Target, a CENP-V/GFA domain-containing protein from bacteria: MLNGSCLCGRVAYTVDGPLADVVNCHCAMCRKAHGAAFRTRATVRAEHFAFVRGESDITWYSSSPGNYRGFCSACGTPLLSRFDQTPDVYALPLGALDDDPGVKAACHVYVAHKAPWHDITDDLPRHPEGRPGH

Starting design, a 76-residue minibinder: DELLIELIIQLFERKRRIKETKKKIKKLEKKGPSGKEKKELKRLKSELKYLKRRFKRQKRFIKRYAKRELEKAAKA

The two are predicted to dock like this:
């Protein structure tokens, strides 16, 4: 089981199932939401995810209709995203994990919106927009 | 088991939040919401669906975890 938490420790969760679709997302919303050049995130089946502590301390921001980004109301740590159209899947930023998930990003997505101060130096596939077939 | 206790506490906290969210929706609908209140009503209804799904999922998660921990104890 993989554990994750926010910076202040108020919110904690556990994951008991596989992580899928691991990508580095360079889109403008990910850059702003994380204060970073890109977000490394995975998907998880909602049935494999559980809050352990502090679920009520999450603030949900709607970045577009039906898409919600959850962050700790106290420390601001981005923790997960949920989707009205696919309620059985969550997106998890890997940066909040306390354990090594044993997975790495398979590609870069939205590189057309890449931060101008960051250079991609790996050989991973780079997609200008979203990942084909996802 | 500390994790099991924490998971159960979150389950009951979510049950309380469901009740509270239903009350907020009922209050807004009764007074005839306008403008900003219509947006808030839509947000609350989405949150209620999310909380109900999570309640069911957390119950299943607890059952799977507890079953696995009992099986581990039987083998020790």
């Amino acid at each position: 089981m993989l554990n994750g938490s926010c910076l202040c420790g108020r919110v904690a969760y556990t994951v008991d199932g596989p992580l899928a679709d691991v990508v580095n997302c360079h889109c403008a919303m990910c850059r702003k939401a994380h204060g970073a050049a890109f977000r490394t995130r995975a998907t998880v089946r909602a049935e494999h995810f559980a809050f352990v502590r502090g679920e009520s301390d999450i603030t949900w921001y709607s970045s577009s209709p039906g898409n919600y980004r959850g962050f700790c109301s106290a420390c601001g740590t981005p923790l997960l995203s949920r989707f009205d159209q696919t309620p059985d899947v969550y997106a998890l930023p890997l940066g909040a994990l306390d354990d090594d998930p044993g997975v790495k990003a398979a590609c870069h997505v939205y590189v057309a919106h890449k931060a101008p101060w960051h250079d991609i130096t790996d050989d991973l596939p780079r997609h200008p927009e979203g990942r084909p077939g996802h | 088991d500390e994790l099991l206790i924490e998971l159960i506490i979150q389950l009951f906290e979510r049950k309380r939040r469901i009740k509270e969210t239903k009350k907020k929706i009922k209050k807004l609908e009764k007074k005839g919401p306008s403008g900003k209140e219509k947006k808030e009503l839509k947000r609350l209804k989405s949150e209620l669906k999310y909380l109900k799904r999570r309640f069911k999922r957390q119950k299943r998660f607890i059952k799977r975890y507890a079953k696995r921990e009992l099986e581990k104890a039987a083998k020790a």

The site centred on the target's stretch from Ala46 to Ser56, flanked by Met1, Thr14 and Asp16 and by a patch containing Trp60, Tyr68, Arg82 and Tyr90. The binder's first helix lay against target Val52, Arg53 and Glu55, and its second helix covered the rest.

Every structure and effect described here was predicted, and none came from a binding measurement. Each mutant was made from the best binder so far, called the parent, and compared with it.

## Mutant 1

Binder arginine 57, which had rested on target Ala46 and Glu47 and hydrogen-bonded to the Pro87 backbone, was changed to asparagine. The mutation was predicted to boost binding and was kept. Asn57 still met target Ala46 and Glu47 but gave up the hydrogen bond, and binder Glu6 lost its salt bridge to target Arg53. The contacts did not explain the gain, though a shorter side chain may have fitted more easily.

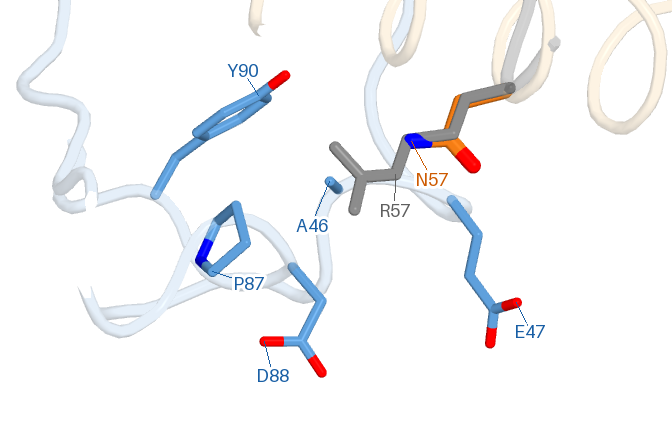
Arginine 57 to asparagine near target Ala46, Glu47 and Pro87, with the old side chain gray, the new one orange and target residues blue. Throughout, dashed lines are the polar contacts of just the one model drawn; the text follows the consensus of the predictions, so the two can differ.

## Mutant 2

This mutant combined binder glutamate 47 to histidine with arginine 54 to glutamine. The glutamate had grazed target Arg82; the arginine had hydrogen-bonded to target Tyr90 and the backbones of Ala46 and Phe49. Together they boosted predicted binding, giving a new parent. His47 brushed target Trp60 and Arg82, while Gln54 retained the bonds to target Phe49 and Tyr90. A neutral amide apparently sufficed there, but neither mutation could be credited alone.

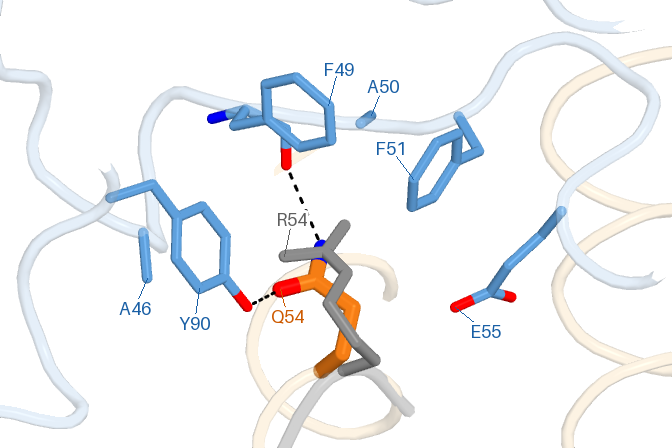
Arginine 54 to glutamine beside target Ala46, Phe49 and Tyr90.

## Mutant 3

Glutamate 6 was changed to tryptophan and histidine 47 to glutamine. Glu6 had leaned on target Val52, and His47 had lightly touched target Trp60 and Arg82. The pair was predicted to diminish binding sharply and was dropped. Trp6 added a hydrogen bond to the target's Val52 backbone, but Gln47 found no lasting partner and binder Gln10 lost contacts with target Val52, Arg53 and Glu55. The bulky indole may have displaced Gln10, one helical turn away.

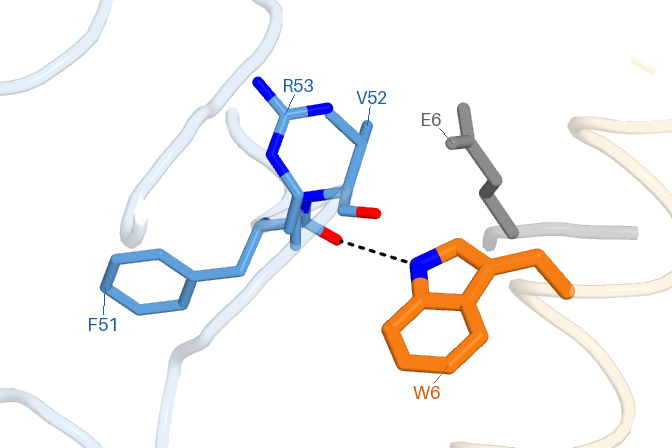
Glutamate 6 to tryptophan beside target Phe51, Val52 and Arg53.

## Mutant 4

Glutamine 58, which had sat against target Ala50 and hydrogen-bonded to the Phe51 backbone, was mutated to lysine. Predicted binding diminished greatly, so the parent stayed. Lys58 traded both contacts for a salt bridge to target Glu55, and binder Glu6 and Gln10 came off target Val52. The new charge pair seemed a poor substitute for an amide fitted to the strand's backbone.

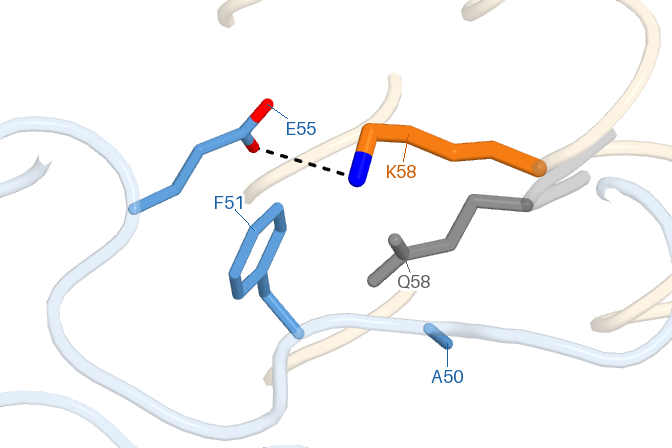
Glutamine 58 to lysine with target Ala50, Phe51 and Glu55.

## Mutant 5

The mutations were tyrosine 50 to histidine and phenylalanine 61 to glutamine. Tyr50 had nestled against target Trp60, Arg82 and Tyr90 and hydrogen-bonded to Glu55; Phe61 had covered target Met1, Thr14, Asp16, His48, Phe49 and Ala50. The combination was predicted to diminish binding severely and was discarded. The binder could no longer be placed reliably. Smaller, more polar side chains probably filled one or both patches poorly.

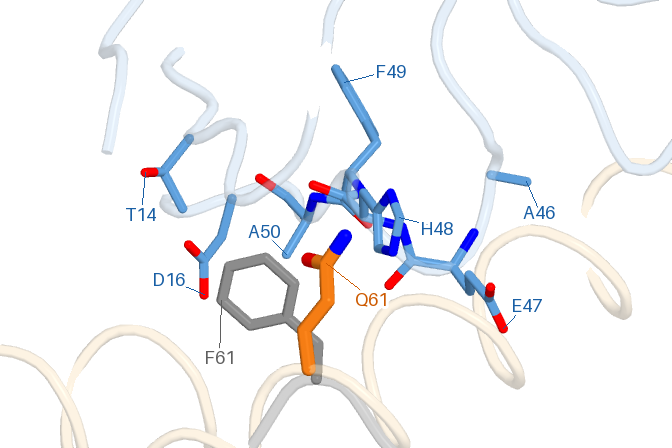
Phenylalanine 61 to glutamine, overlaid on the parent's pose, near target Thr14, His48 and Phe49.

## Mutant 6

Arginine 14 went to threonine and histidine 47 to glutamate. Arg14 had formed a salt bridge with target Glu55, and His47 had skimmed target Trp60 and Arg82. Predicted binding was essentially unchanged, and the parent was retained. Thr14 scarcely reached target Glu55, and the new glutamate made no steady contact. Binder Ser46 and Tyr50 lost some contacts, perhaps offset by a new hydrogen bond from binder Gln54 to target Glu55.

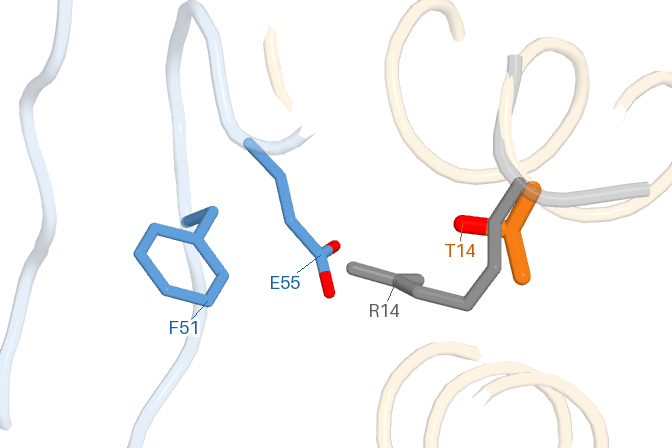
Arginine 14 to threonine near target Phe51 and Glu55.

## Mutant 7

Glutamate 6, lying against target Val52, was changed to glutamine. This left predicted binding about level and was not adopted. Gln6 made the same contact, suggesting that the charge mattered little in this parent when the size was preserved.

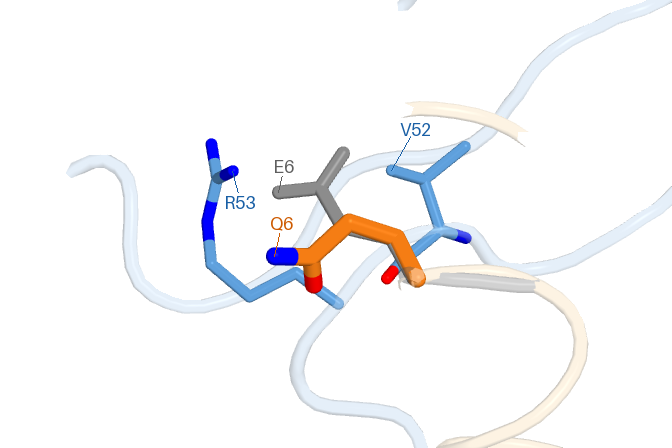
Glutamate 6 to glutamine beside target Val52 and Arg53.

## Mutant 8

Glutamine 10 to histidine was paired with arginine 68 to asparagine. Gln10 had lain on target Val52 and Arg53 and hydrogen-bonded to the backbones of Gly54 and Glu55; Arg68 had formed a salt bridge with target Asp16. The pair strongly diminished predicted binding and was set aside. His10 touched target Phe51, Val52, Arg53 and Glu55 and hydrogen-bonded to the last, but lacked the backbone bonds. Asn68 had no stable partner. Losing the backbone bonds, the salt bridge or both could have been responsible.

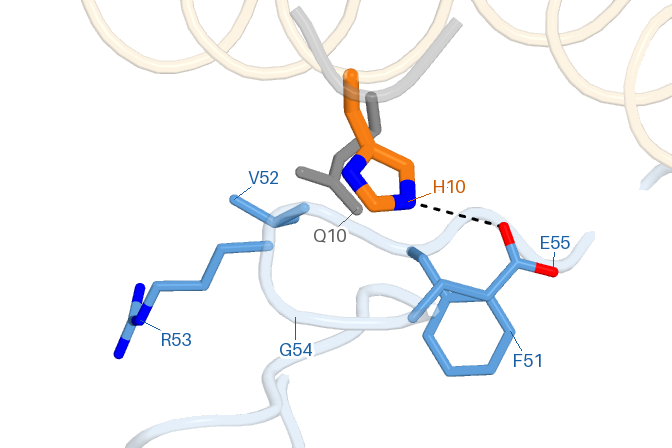
Glutamine 10 to histidine along target Phe51 through Glu55.

## Mutant 9

Arginine 17 was mutated to lysine and arginine 64 to valine. Arg17 had rested on target Ser56, while Arg64 had only grazed target Asp16, Glu47 and His48. Binding was predicted to diminish steeply, and the parent stood. No dependable bound arrangement emerged, which such modest original contacts did not explain. Valine's low helix propensity was one possible cause.

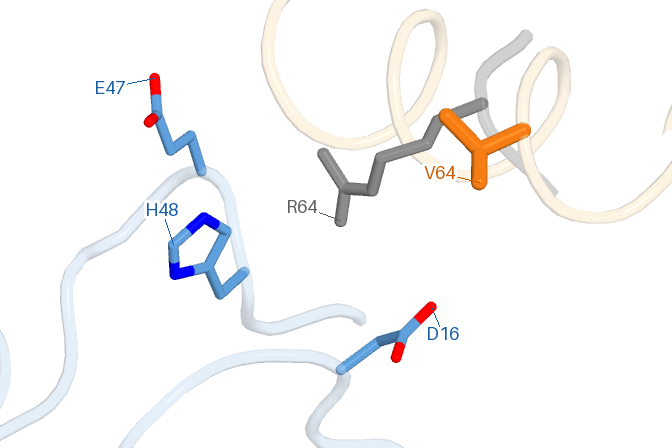
Arginine 64 to valine near target Asp16, Glu47 and His48.

## Mutant 10

Arginine 17 was changed to methionine and tyrosine 50 to phenylalanine. Arg17 had contacted target Ser56; Tyr50 had set its ring against target Trp60, Arg82 and Tyr90 and hydrogen-bonded to Glu55. The mutant was predicted to boost binding and became the parent. Met17 lay across target Glu55 and Ser56, and Phe50 added target Phe51 to the ring's contacts. Binder Gln10 gained a hydrogen bond to target Glu55, Ser46 gained one to target Arg82, and His47 settled onto target Trp60. Better nonpolar packing was a plausible reason, though the mutations were not separated.

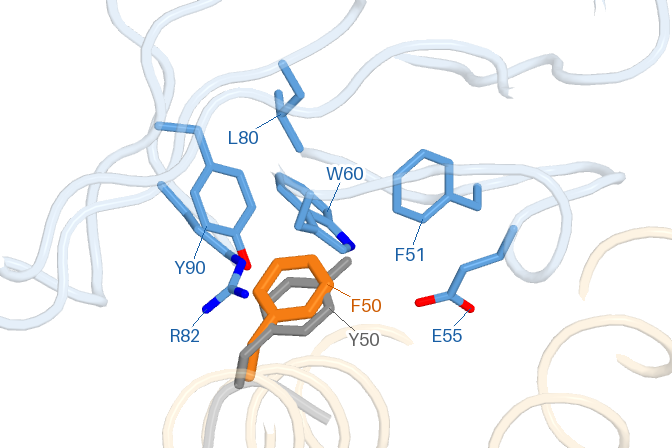
Tyrosine 50 to phenylalanine among target Phe51, Glu55, Trp60, Arg82 and Tyr90.

## Mutant 11

Serine 46 went to alanine and asparagine 57 to arginine. Ser46 had touched target Tyr68 and hydrogen-bonded to Arg82 and Asp84; Asn57 had met target Glu47. The pair diminished predicted binding and was not kept. Ala46 held only target Tyr68, and binder Phe50 lost target Phe51. Arg57 added contacts with target Ala46, Pro87 and Tyr90, yet arginine had already fared worse than asparagine in mutant 1. Both its return and the missing serine hydroxyl may have contributed.

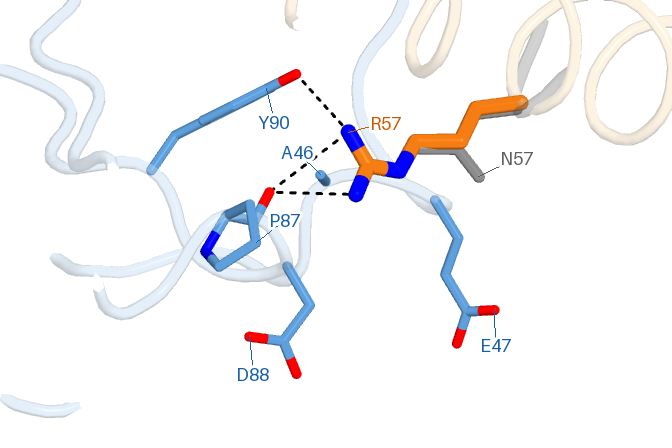
Asparagine 57 to arginine near target Ala46, Glu47, Pro87 and Tyr90.

## Mutant 12

Methionine 17 to lysine came with phenylalanine 50 to tyrosine. Met17 had covered target Glu55 and Ser56, and Phe50 had contacted target Phe51, Trp60, Arg82 and Tyr90. These mutations were predicted to diminish binding, so the parent remained. Lys17 made no persistent contact. Tyr50 regained its bond to target Glu55 but lost Phe51, while binder Gln10 lost its own bond to Glu55, hinting at competition. Because this mutant still docked with Lys17, valine became the likelier culprit in mutant 9.

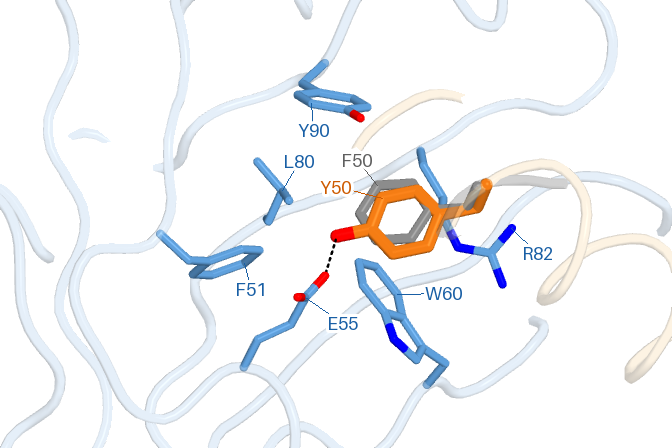
Phenylalanine 50 to tyrosine among target Phe51, Glu55, Trp60 and Tyr90.

## Mutant 13

Glutamate 13 was changed to threonine and phenylalanine 61 to lysine. Glu13 had just reached target Ser56, whereas Phe61 had filled the patch around target Met1, Thr14 and Phe49. Predicted binding was greatly diminished, and the mutant was dropped. Its position on the target became uncertain. As in mutant 5, losing the Phe61 ring was a likely cause, although neither mutant tested that alone.

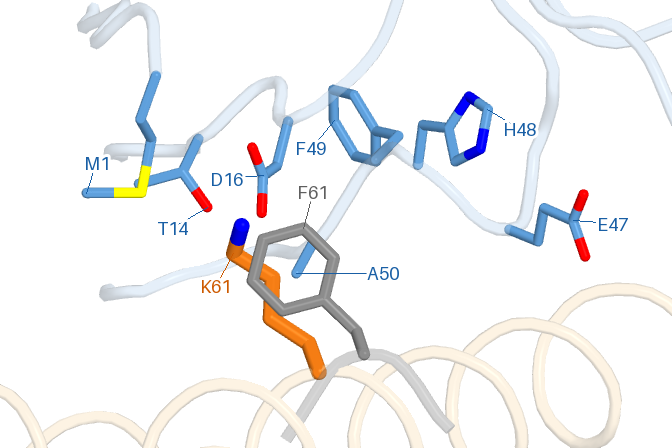
Phenylalanine 61 to lysine near target Met1, Thr14, Asp16 and Phe49.

## Mutant 14

The mutations were phenylalanine 50 to lysine and glutamine 54 to valine. Phe50 had occupied the patch around target Trp60 and Arg82, and Gln54 had hydrogen-bonded to target Tyr90 and the Phe49 backbone. They were predicted to diminish binding drastically and were discarded. No trustworthy pose was found. Lysine would have brought positive charge near target Arg82, and valine's side chain could not hydrogen-bond, so either may have disrupted the interface.

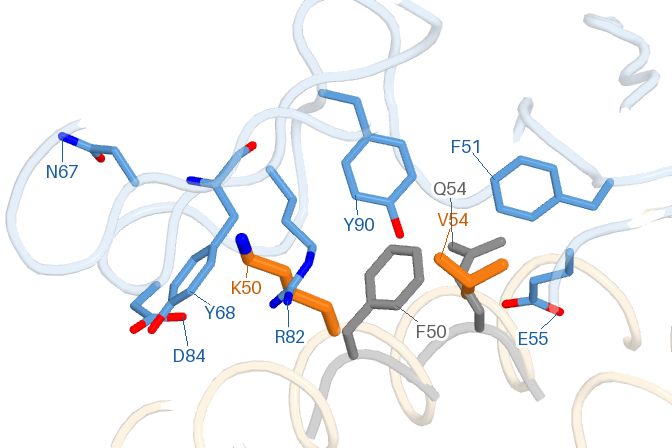
Phenylalanine 50 to lysine and glutamine 54 to valine, overlaid on the parent's pose, near target Phe51, Arg82 and Tyr90.

## Mutant 15

Arginine 14, the salt-bridge partner of target Glu55, was changed to threonine on its own. This heavily diminished predicted binding, and arginine was kept. Thr14 hydrogen-bonded to target Glu55, but binder Ser46, Phe50 and Gln54 lost contacts with target Arg82, Phe51 and Phe49, respectively. The same mutation had been tolerated in mutant 6, perhaps because that parent's Tyr50 also engaged target Glu55, or because the accompanying mutation compensated.

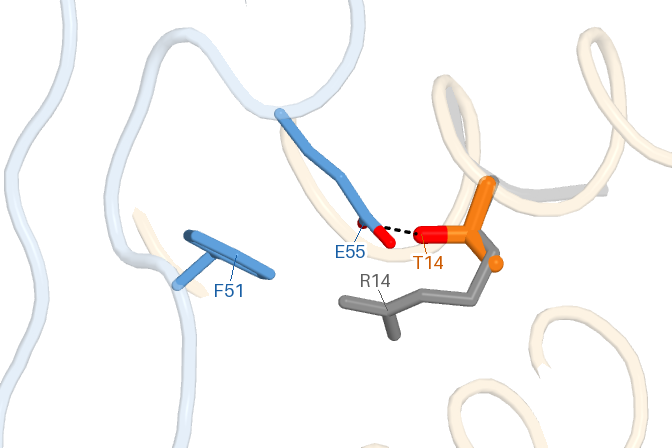
Arginine 14 to threonine beside target Phe51 and Glu55.

## Mutant 16

Glutamine 10 was mutated to aspartate. It had stretched along target Phe51, Val52 and Arg53, hydrogen-bonding to Glu55 and the Gly54 backbone. The mutation was predicted to diminish binding by a wide margin and was rejected. Asp10 kept only target Arg53 and Gly54. Binder Leu3 and Glu6 left target Val52 while Leu7 moved onto it, suggesting a shifted helix. Aspartate was probably too short, and target Glu55 may have repelled it.

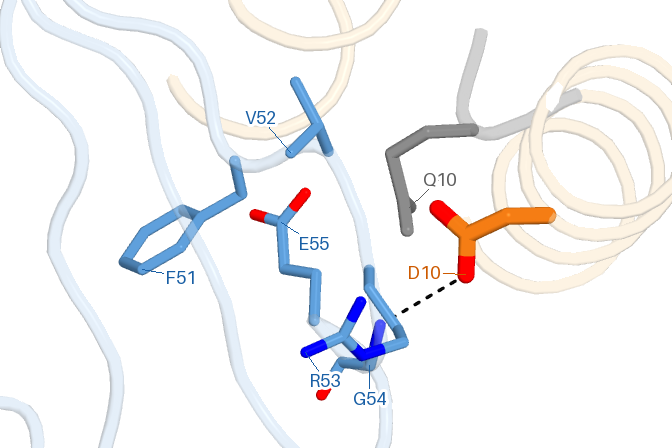
Glutamine 10 to aspartate along target Phe51 through Glu55.

## The resulting design

Mutant 10 was the best overall, with predicted binding far above that of the starting design. It carried arginine 17 to methionine, glutamate 47 to histidine, tyrosine 50 to phenylalanine, arginine 54 to glutamine and arginine 57 to asparagine.

Final sequence: DELLIELIIQLFERKRMIKETKKKIKKLEKKGPSGKEKKELKRLKSHLKFLKRQFKNQKRFIKRYAKRELEKAAKA

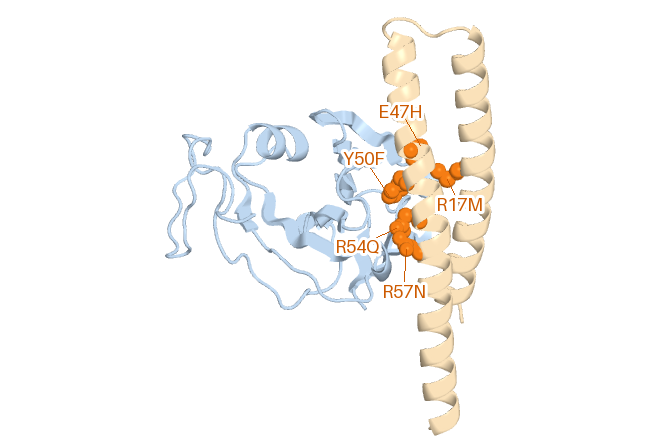
The final complex, with the target pale blue, the binder pale orange and side chains that differ from the start as orange spheres.

The predictions favored two aromatic anchors on the binder: Phe50 against target Phe51, Trp60, Arg82 and Tyr90, and Phe61 against the patch around target Met1 and Phe49. They also favored glutamines at binder positions 10, 54 and 58, whose neutral amides could hydrogen-bond to the target's backbone.

Around these, the preferred binder had Arg14 and Met17 at target Glu55, the hydroxyl-bearing Ser46 at target Arg82 and Asp84, a compact Asn57, and Arg64 and Arg68 near target Glu47 and Asp16. Binder position 6 accepted glutamate or glutamine.

The predictions disfavored lysine at binder position 58, aspartate at 10 and, in the final background, threonine at 14. Paired mutations also argued, less directly, against polar or charged replacements for the anchors, a bulky residue at 6 and valine at 64. New salt bridges or hydrogen bonds generally did not make up for lost packing and backbone contacts.